Target sequence, an HTH MarR-type domain-containing protein: MDAQPRWLDPEQKAAWDSFIRMQETLIGRLSRRVHIDSGMSAADYTVLVSLTERGNGRMRFLDLAKLVEWEKSRMSHQVTRMAKRGLVAREECPDDGRGAFVVATPAGYKAIEEAAPQHVEHVRRLFIDALTPNQLNTLGRLSQRILDHMEKQPD

Starting sequence, a 66-residue minibinder: MRELSKEEREFFERTLQEDAINLSFAASEYIKRKKNGLDSEKSEENFYRYLEEFIEALEELEKALQ

In silico complex, binder last:
Amino acid sequence: MDAQPRWLDPEQKAAWDSFIRMQETLIGRLSRRVHIDSGMSAADYTVLVSLTERGNGRMRFLDLAKLVEWEKSRMSHQVTRMAKRGLVAREECPDDGRGAFVVATPAGYKAIEEAAPQHVEHVRRLFIDALTPNQLNTLGRLSQRILDHMEKQPD
Amino acid sequence: MRELSKEEREFFERTLQEDAINLSFAASEYIKRKKNGLDSEKSEENFYRYLEEFIEALEELEKALQ
């Protein structure tokens, strides 16, 4: 007889399905709002918010990719497109290219400063306001526990 | 005809999926505004930009397969 996977029981399946449905719905709605409110993609927003809030407008390319957990090819593609739009610029380093920087332009700063207030309001409306402070704290702890667990797993 | 590496396949699958989703959002907003008689100039620009990005990704995939 073939080995069976460890199927989820009904309670586990319900919790998993609710989480997946919630996450997919939330990300889809937030991404749509960013397009409607600002014309940016979710990826545009992620790059700009990371540069401006974490990098003081300037980060090494590899640090940026690691921060948002994107593969280098994905980040390179996104940065190239955003540079064509004037939102970011690449700063070449004189070394062997490992030190290239990504810099938010004045247009990039303007774009994120205009988009971020509306984005935060949607995050509050769609997610934060549905939870009590204690529930939100618990969600944060559970989320971090799962992240730590995934780091210990192969792949 | 050349086969894609695993990394190339994953890159193109992700890129095309993301571009298609962004294009669908931009197209929906443009059509909605135009049908309702709202100012659609910016939404039109966004729509054509995402359309061009999607077409560019398809052309890059075609080159990679050569």

The site on the target was mostly helical and rich in basic residues. One part comprised G28, S31, R32, H35, I36, S38 and D44, with loop residues G39, M40 and S41. The other ran from E71, in a loop, through S73, R74, H77, R81, K84 and R85. The binder faced it with two helices.

All structures and binding outcomes described here came from computational prediction, not measurement. Each variant was compared with the parent sequence, meaning the best design up to that point. Mutations always refer to the binder.

The first variant, F11Y/T15N/E18Y, altered helix 1, where F11 had packed against target S73 and H77, T15 had rested on H77, and E18 had formed a salt bridge with R74. The predicted effect was strongly negative. No reliable binding arrangement emerged, so new contacts could not be assigned. Removing a charge pair while making two packing residues more polar may have destabilized this end of the interface.

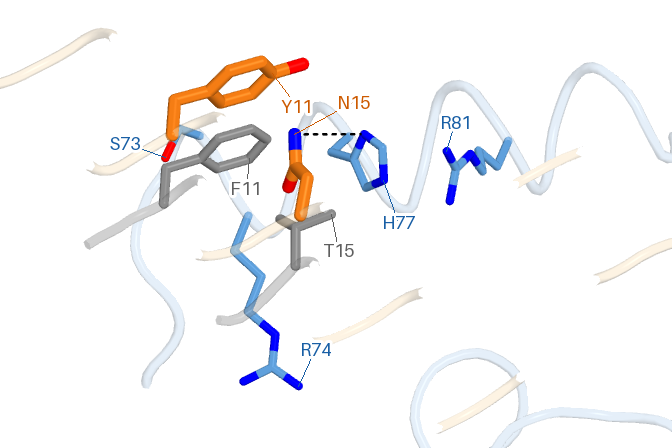
F11Y and T15N near target S73, R74, H77 and R81, with old side chains in gray, new ones in orange and target residues in blue. Only one of the repeated predictions is pictured each time, with dashes for its possible hydrogen bonds; the description keeps to bonds found in a majority of the models.

In F11L/R14K/E29K, the ring on target S73 and H77 became a leucine. Binder R14 had paired with target E71 and lain against R74 despite their like charges, while E29 had only grazed I36. These mutations had a large negative predicted effect, and the binder could not be placed with confidence. Leucine preserved hydrophobicity and lysine preserved charge, which suggested that the flat ring or the guanidinium group might also matter.

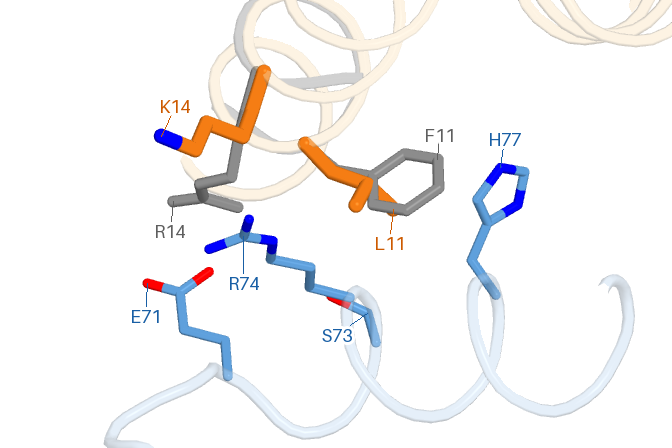
F11L and R14K with target E71, S73, R74 and H77.

F25W/N46D/E53N involved both helices. On helix 1, F25 had packed against target S31, R32 and H35. On helix 2, N46 had brushed G39, and E53 had engaged R81 through packing, a salt bridge and a backbone hydrogen bond. The predicted effect was positive, and this variant became the parent sequence. W25 covered the same three residues, D46 still only brushed G39, and N53 kept everything but the salt bridge. The larger indole may have fitted its patch better, although no mutation could be credited alone.

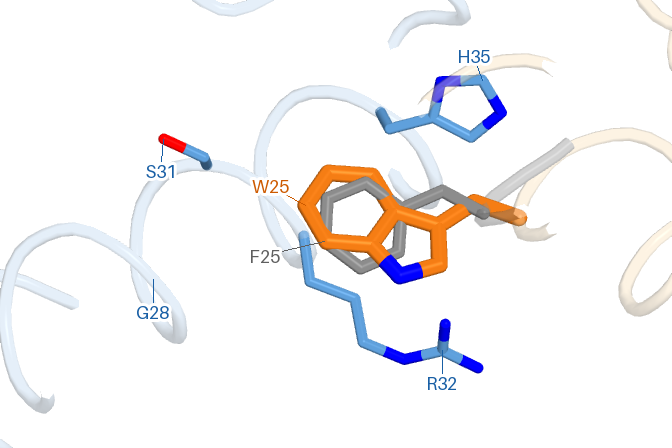
F25W beside target G28, S31, R32 and H35.

F11R/A26G/E29N replaced F11, which in this parent touched target S73, R74 and H77, along with A26 and E29, which lightly touched H35 and I36 respectively. The prediction was for a strongly negative effect. R11 barely reached S73, G26 had no stable contact, and N29 skimmed H35 and I36, although binder D46 now packed on G39. Lost aromatic packing was a likely cause, perhaps compounded by a positive charge near target R74 and a helix-weakening glycine.

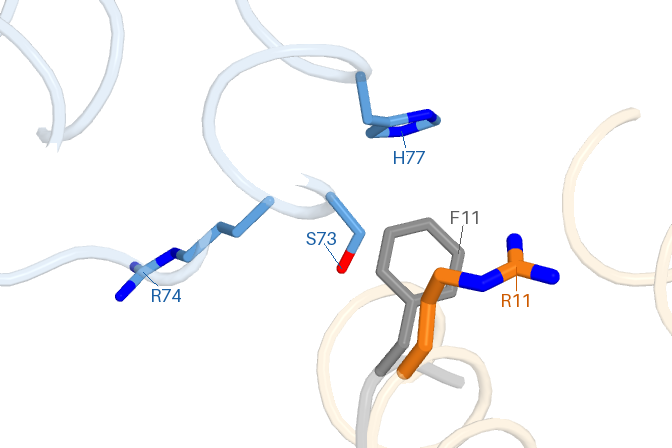
F11R with target S73, R74 and H77.

Next came R14L/E18D/A57V. Binder R14 had contacted target E71 and R74, E18 had paired with R74, and A57 on helix 2 had grazed R81. Here the predicted effect was negative. The shorter D18 kept its salt bridge and V57 lightly touched H77 and R81, but L14 made no lasting contact, making the loss of arginine the most plausible explanation.

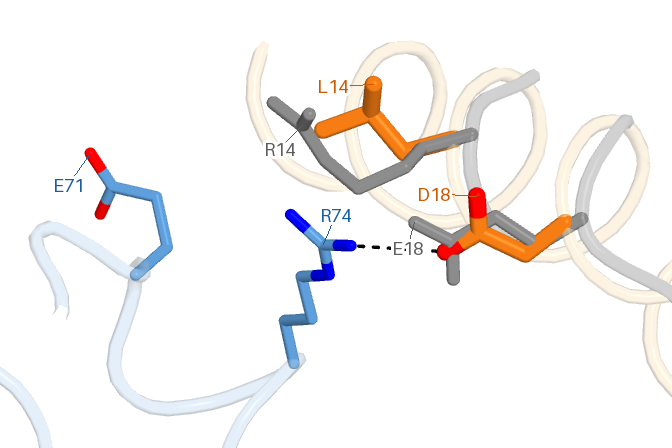
R14L and E18D with target E71 and R74.

In E10R/E29L/R49W, binder E10 had sat near the like charge of target E71, and E29 had grazed I36. R49 on helix 2 had hydrogen-bonded to the G39 backbone while pressing against the positively charged R85. The combination had a positive predicted effect and was carried forward as the parent sequence. R10 formed a salt bridge with E71, W49 packed against R81, K84 and R85, and L29 remained marginal. Binder D46 also gained a salt bridge with R85. Relieving two like-charge pairings probably helped, and an indole suits the long side chains of arginine and lysine, but these contributions were not separated.

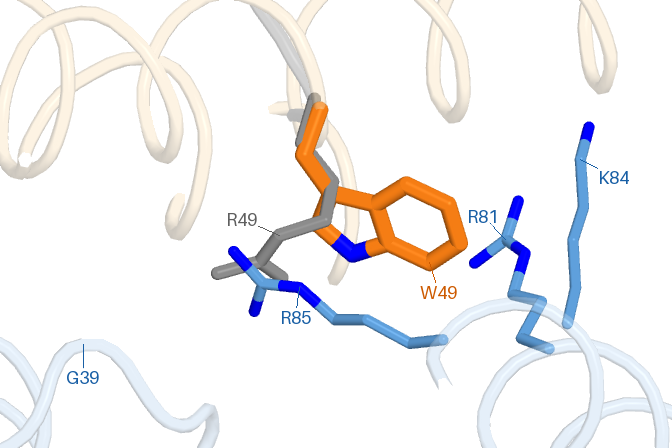
R49W among target G39, R81, K84 and R85.

T15E/A20S/L61Y changed T15, which had packed on target H77, and two residues without steady target contacts. Its predicted effect was negative. E15 nevertheless kept that packing and added a hydrogen bond to H77 and a salt bridge with R81, while S20 and Y61 stayed off the interface. The contacts did not explain the result; the other two mutations may have disturbed the binder's own fold.

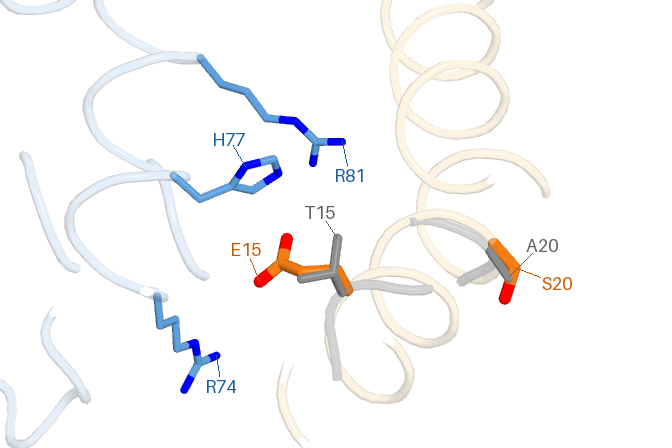
T15E and A20S, shown with target R74, H77 and R81.

W25Q/K42Q/D46L replaced the indole on target S31, R32 and H35, a helix 2 lysine hydrogen-bonded to the S38 backbone, and the aspartate paired with R85. A large negative effect was predicted. Q25 touched only R32, Q42 had no persistent partner, and L46 packed on G39 instead. Glutamine apparently could not supply the broad surface of an aromatic ring, and two polar links disappeared as well.

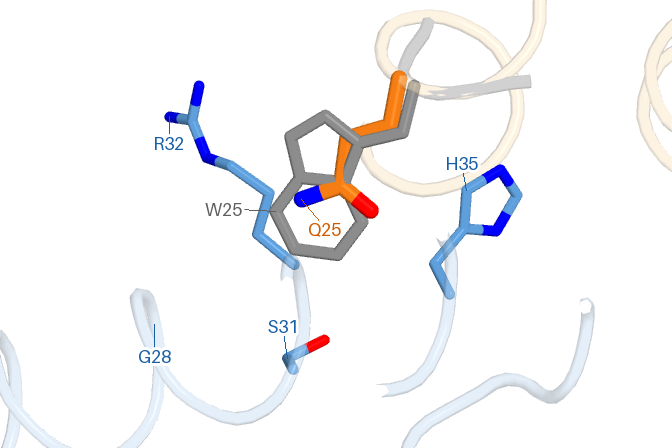
W25Q beside target G28, S31, R32 and H35.

F11L/D46Y/E56S altered the ring on target S73 and H77 and two helix 2 acids, D46 and E56, which had paired with R85 and K84 respectively. The predicted effect was sharply negative, with no dependable model of the complex. Two charges complementary to the basic surface had been removed, so F11L could not be blamed alone.

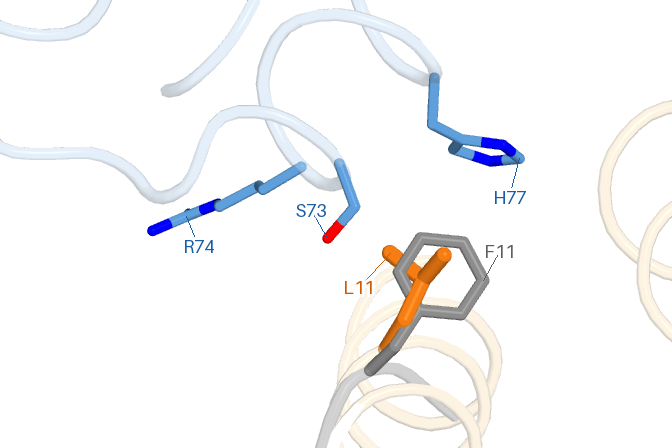
F11L with target S73, R74 and H77.

In R10F/F11L/N53Y, R10 had paired with target E71, F11 had packed on S73 and H77, and N53 had lain against R81 with a backbone hydrogen bond. This set also had a strongly negative predicted effect, and the binder's position was unresolved. Phenylalanine cannot form a salt bridge, and the recurrence of F11L added to the suspicion that position 11 needed its ring.

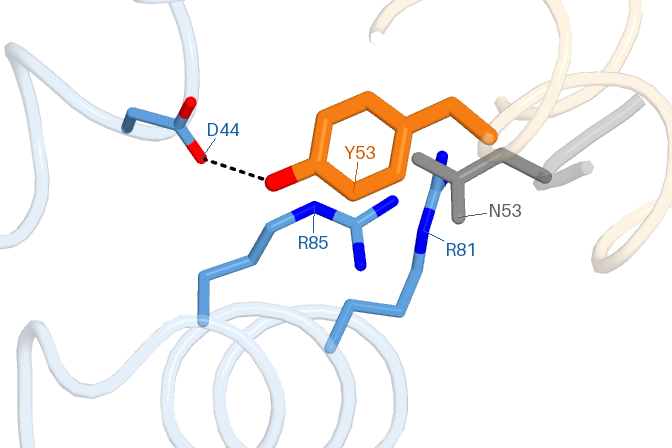
N53Y near target D44, R81 and R85.

D46N/W49R/N53Y was confined to helix 2, where D46 had paired with target R85, W49 had packed on R81, K84 and R85, and N53 had contacted R81. The predicted effect was essentially neutral, and the parent sequence was retained. R49 again lay against the like-charged R85, and binder Y50 lost its hydrogen bond to the G39 backbone. However, Y53 preserved the R81 contacts, N46 packed on G39, binder N46 and N22 both hydrogen-bonded to H35, and L29 settled against I36. These gains may have offset the losses, implying that neither D46 nor W49 was indispensable.

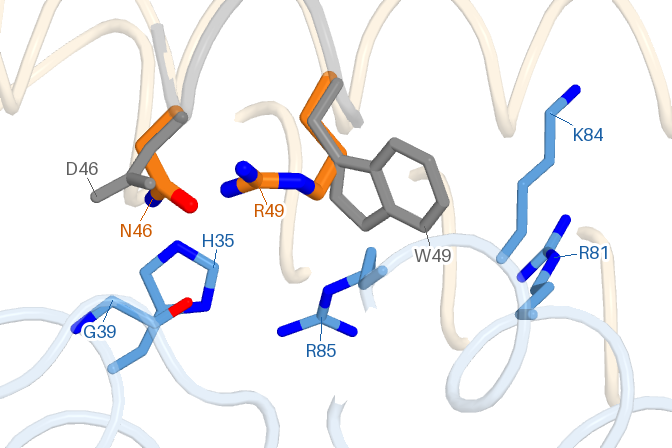
W49R and D46N with target H35, G39, R81, K84 and R85.

R14I/N36R/N53Y changed the arginine contacting target E71 and R74, a helix 1 asparagine without steady target contact, and the asparagine on R81. The predicted effect was negative and large. I14 packed on R74 but lost E71, and R36 found no partner. Y53 packed on R81 and R85 and added a hydrogen bond to the R81 backbone, while binder F11 and Y50 gained packing on R74 and S41 respectively. Meanwhile, D46 lost its salt bridge and W49 lost R81. Since N53Y had appeared in a neutral variant, R14I was the likelier cause, although tyrosine might also have crowded W49.

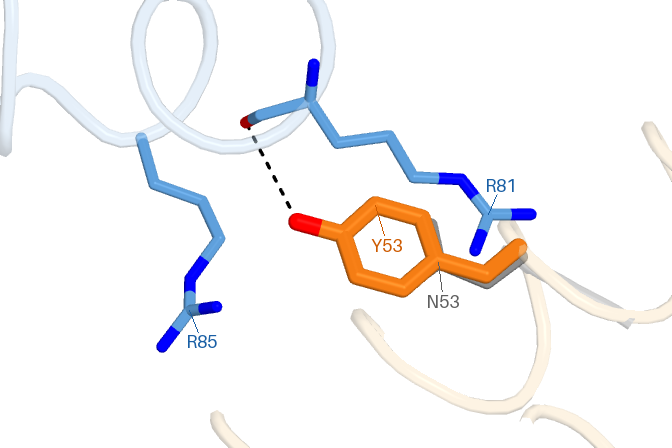
N53Y with target R81 and R85.

In N53E/E56Q/E60L, N53 had contacted target R81, E56 had paired with K84, and E60 had grazed H77. Together the mutations gave a strongly negative predicted effect. E53 restored the original salt bridge with R81, but binder W49 no longer packed there, Q56 scarcely touched K84, and L60 remained peripheral. The regained charge pair apparently did not compensate for these losses.

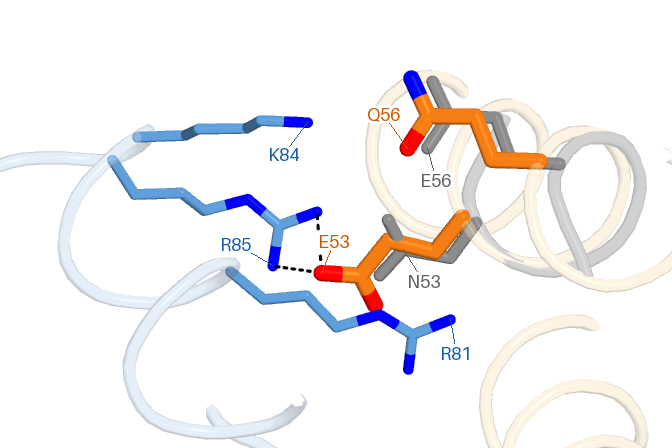
N53E and E56Q with target R81, K84 and R85.

R14F/D19N/D46Y replaced three charged residues, which had formed salt bridges with target E71, R81 and R85 respectively. The effect was predicted to be strongly negative, and no credible docking arrangement was found. Neutral side chains could sustain none of those bridges, probably leaving both helices poorly anchored.

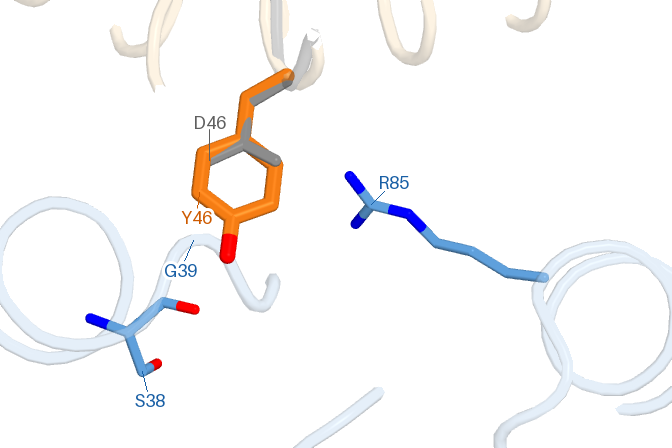
D46Y near target S38, G39 and R85, with the variant laid onto the parent's pose.

D19K/N53R/E60S changed both D19 and N53, which had contacted target R81 from different helices, and E60 at the edge of H77. The predicted effect was heavily negative, leaving the binding geometry uncertain. Two new positive charges at positions that had faced R81 made repulsion a reasonable inference.

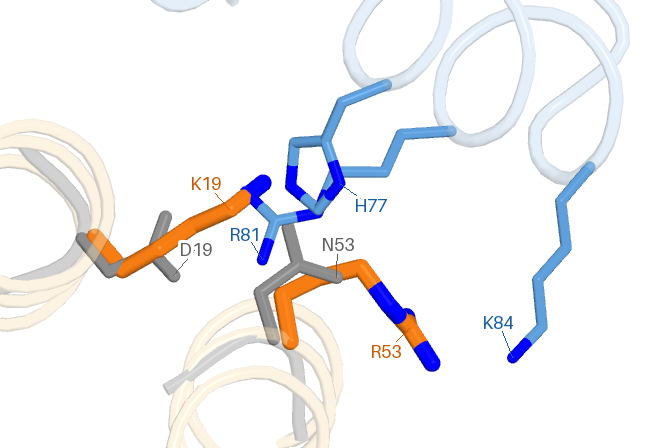
D19K and N53R near target H77, R81 and K84, with the variant laid onto the parent's pose.

In R10E/D46N/E56R, the original residues had paired with target E71, R85 and K84 respectively. The predicted effect was strongly negative, and the complex could not be modelled reliably. D46N had been tolerated in another combination, so the two charge reversals, each turning an attraction into a potential repulsion, were the more likely cause.

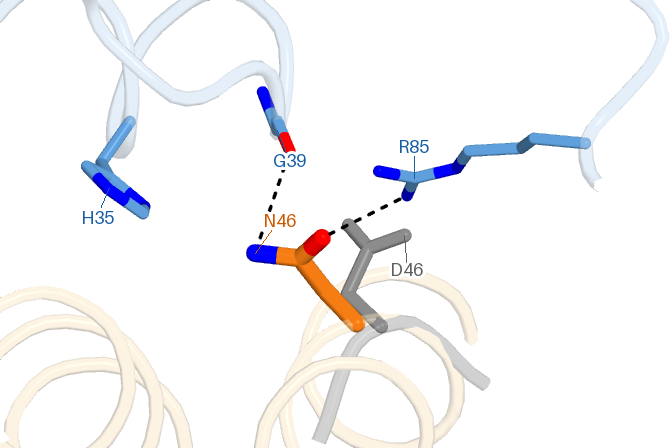
D46N with target H35, G39 and R85.

The best design overall therefore carried E10R/F25W/E29L/N46D/R49W/E53N. It was predicted to bind better than the starting sequence, with a confidently modelled interface.

Its sequence was: MRELSKEERRFFERTLQEDAINLSWAASLYIKRKKNGLDSEKSEEDFYWYLENFIEALEELEKALQ

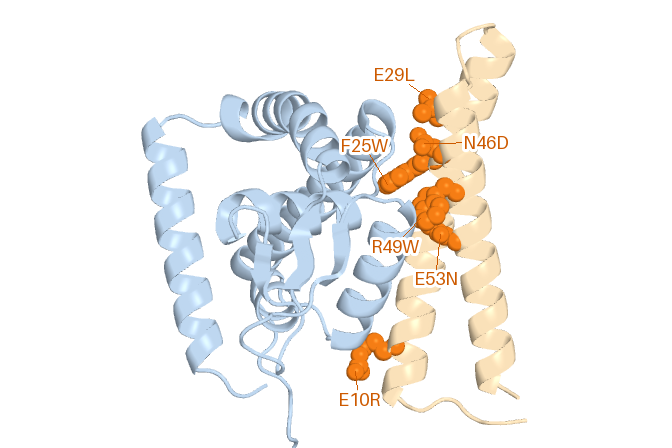
The whole final complex, with the target in pale blue, the binder in pale orange and side chains that differ from the start as orange spheres.

Because mutations were always combined, the preferences at individual positions remained inferences. On helix 1, the predictions favored phenylalanine at 11 against target S73 and H77, and arginine at 14 between E71 and R74; every variant replacing either had a negative predicted effect. They also favored arginine at 10 facing E71, acids at 18 and 19 facing R74 and R81, threonine at 15 on H77, and a large aromatic, preferably tryptophan, at 25 over S31, R32 and H35.

On helix 2, the favored design held the target backbone at S38, G39 and S41 through hydrogen bonds from K42 and Y50, and placed glutamate at 56 opposite K84. Aspartate at 46, tryptophan at 49 and asparagine at 53 suited the surface formed by R81, K84 and R85, although another combination at these three positions did about as well. The predictions argued against shrinking the rings at 11 and 25, removing several salt bridges at once, and placing acids beside target E71 or additional positive charges opposite R81 and K84.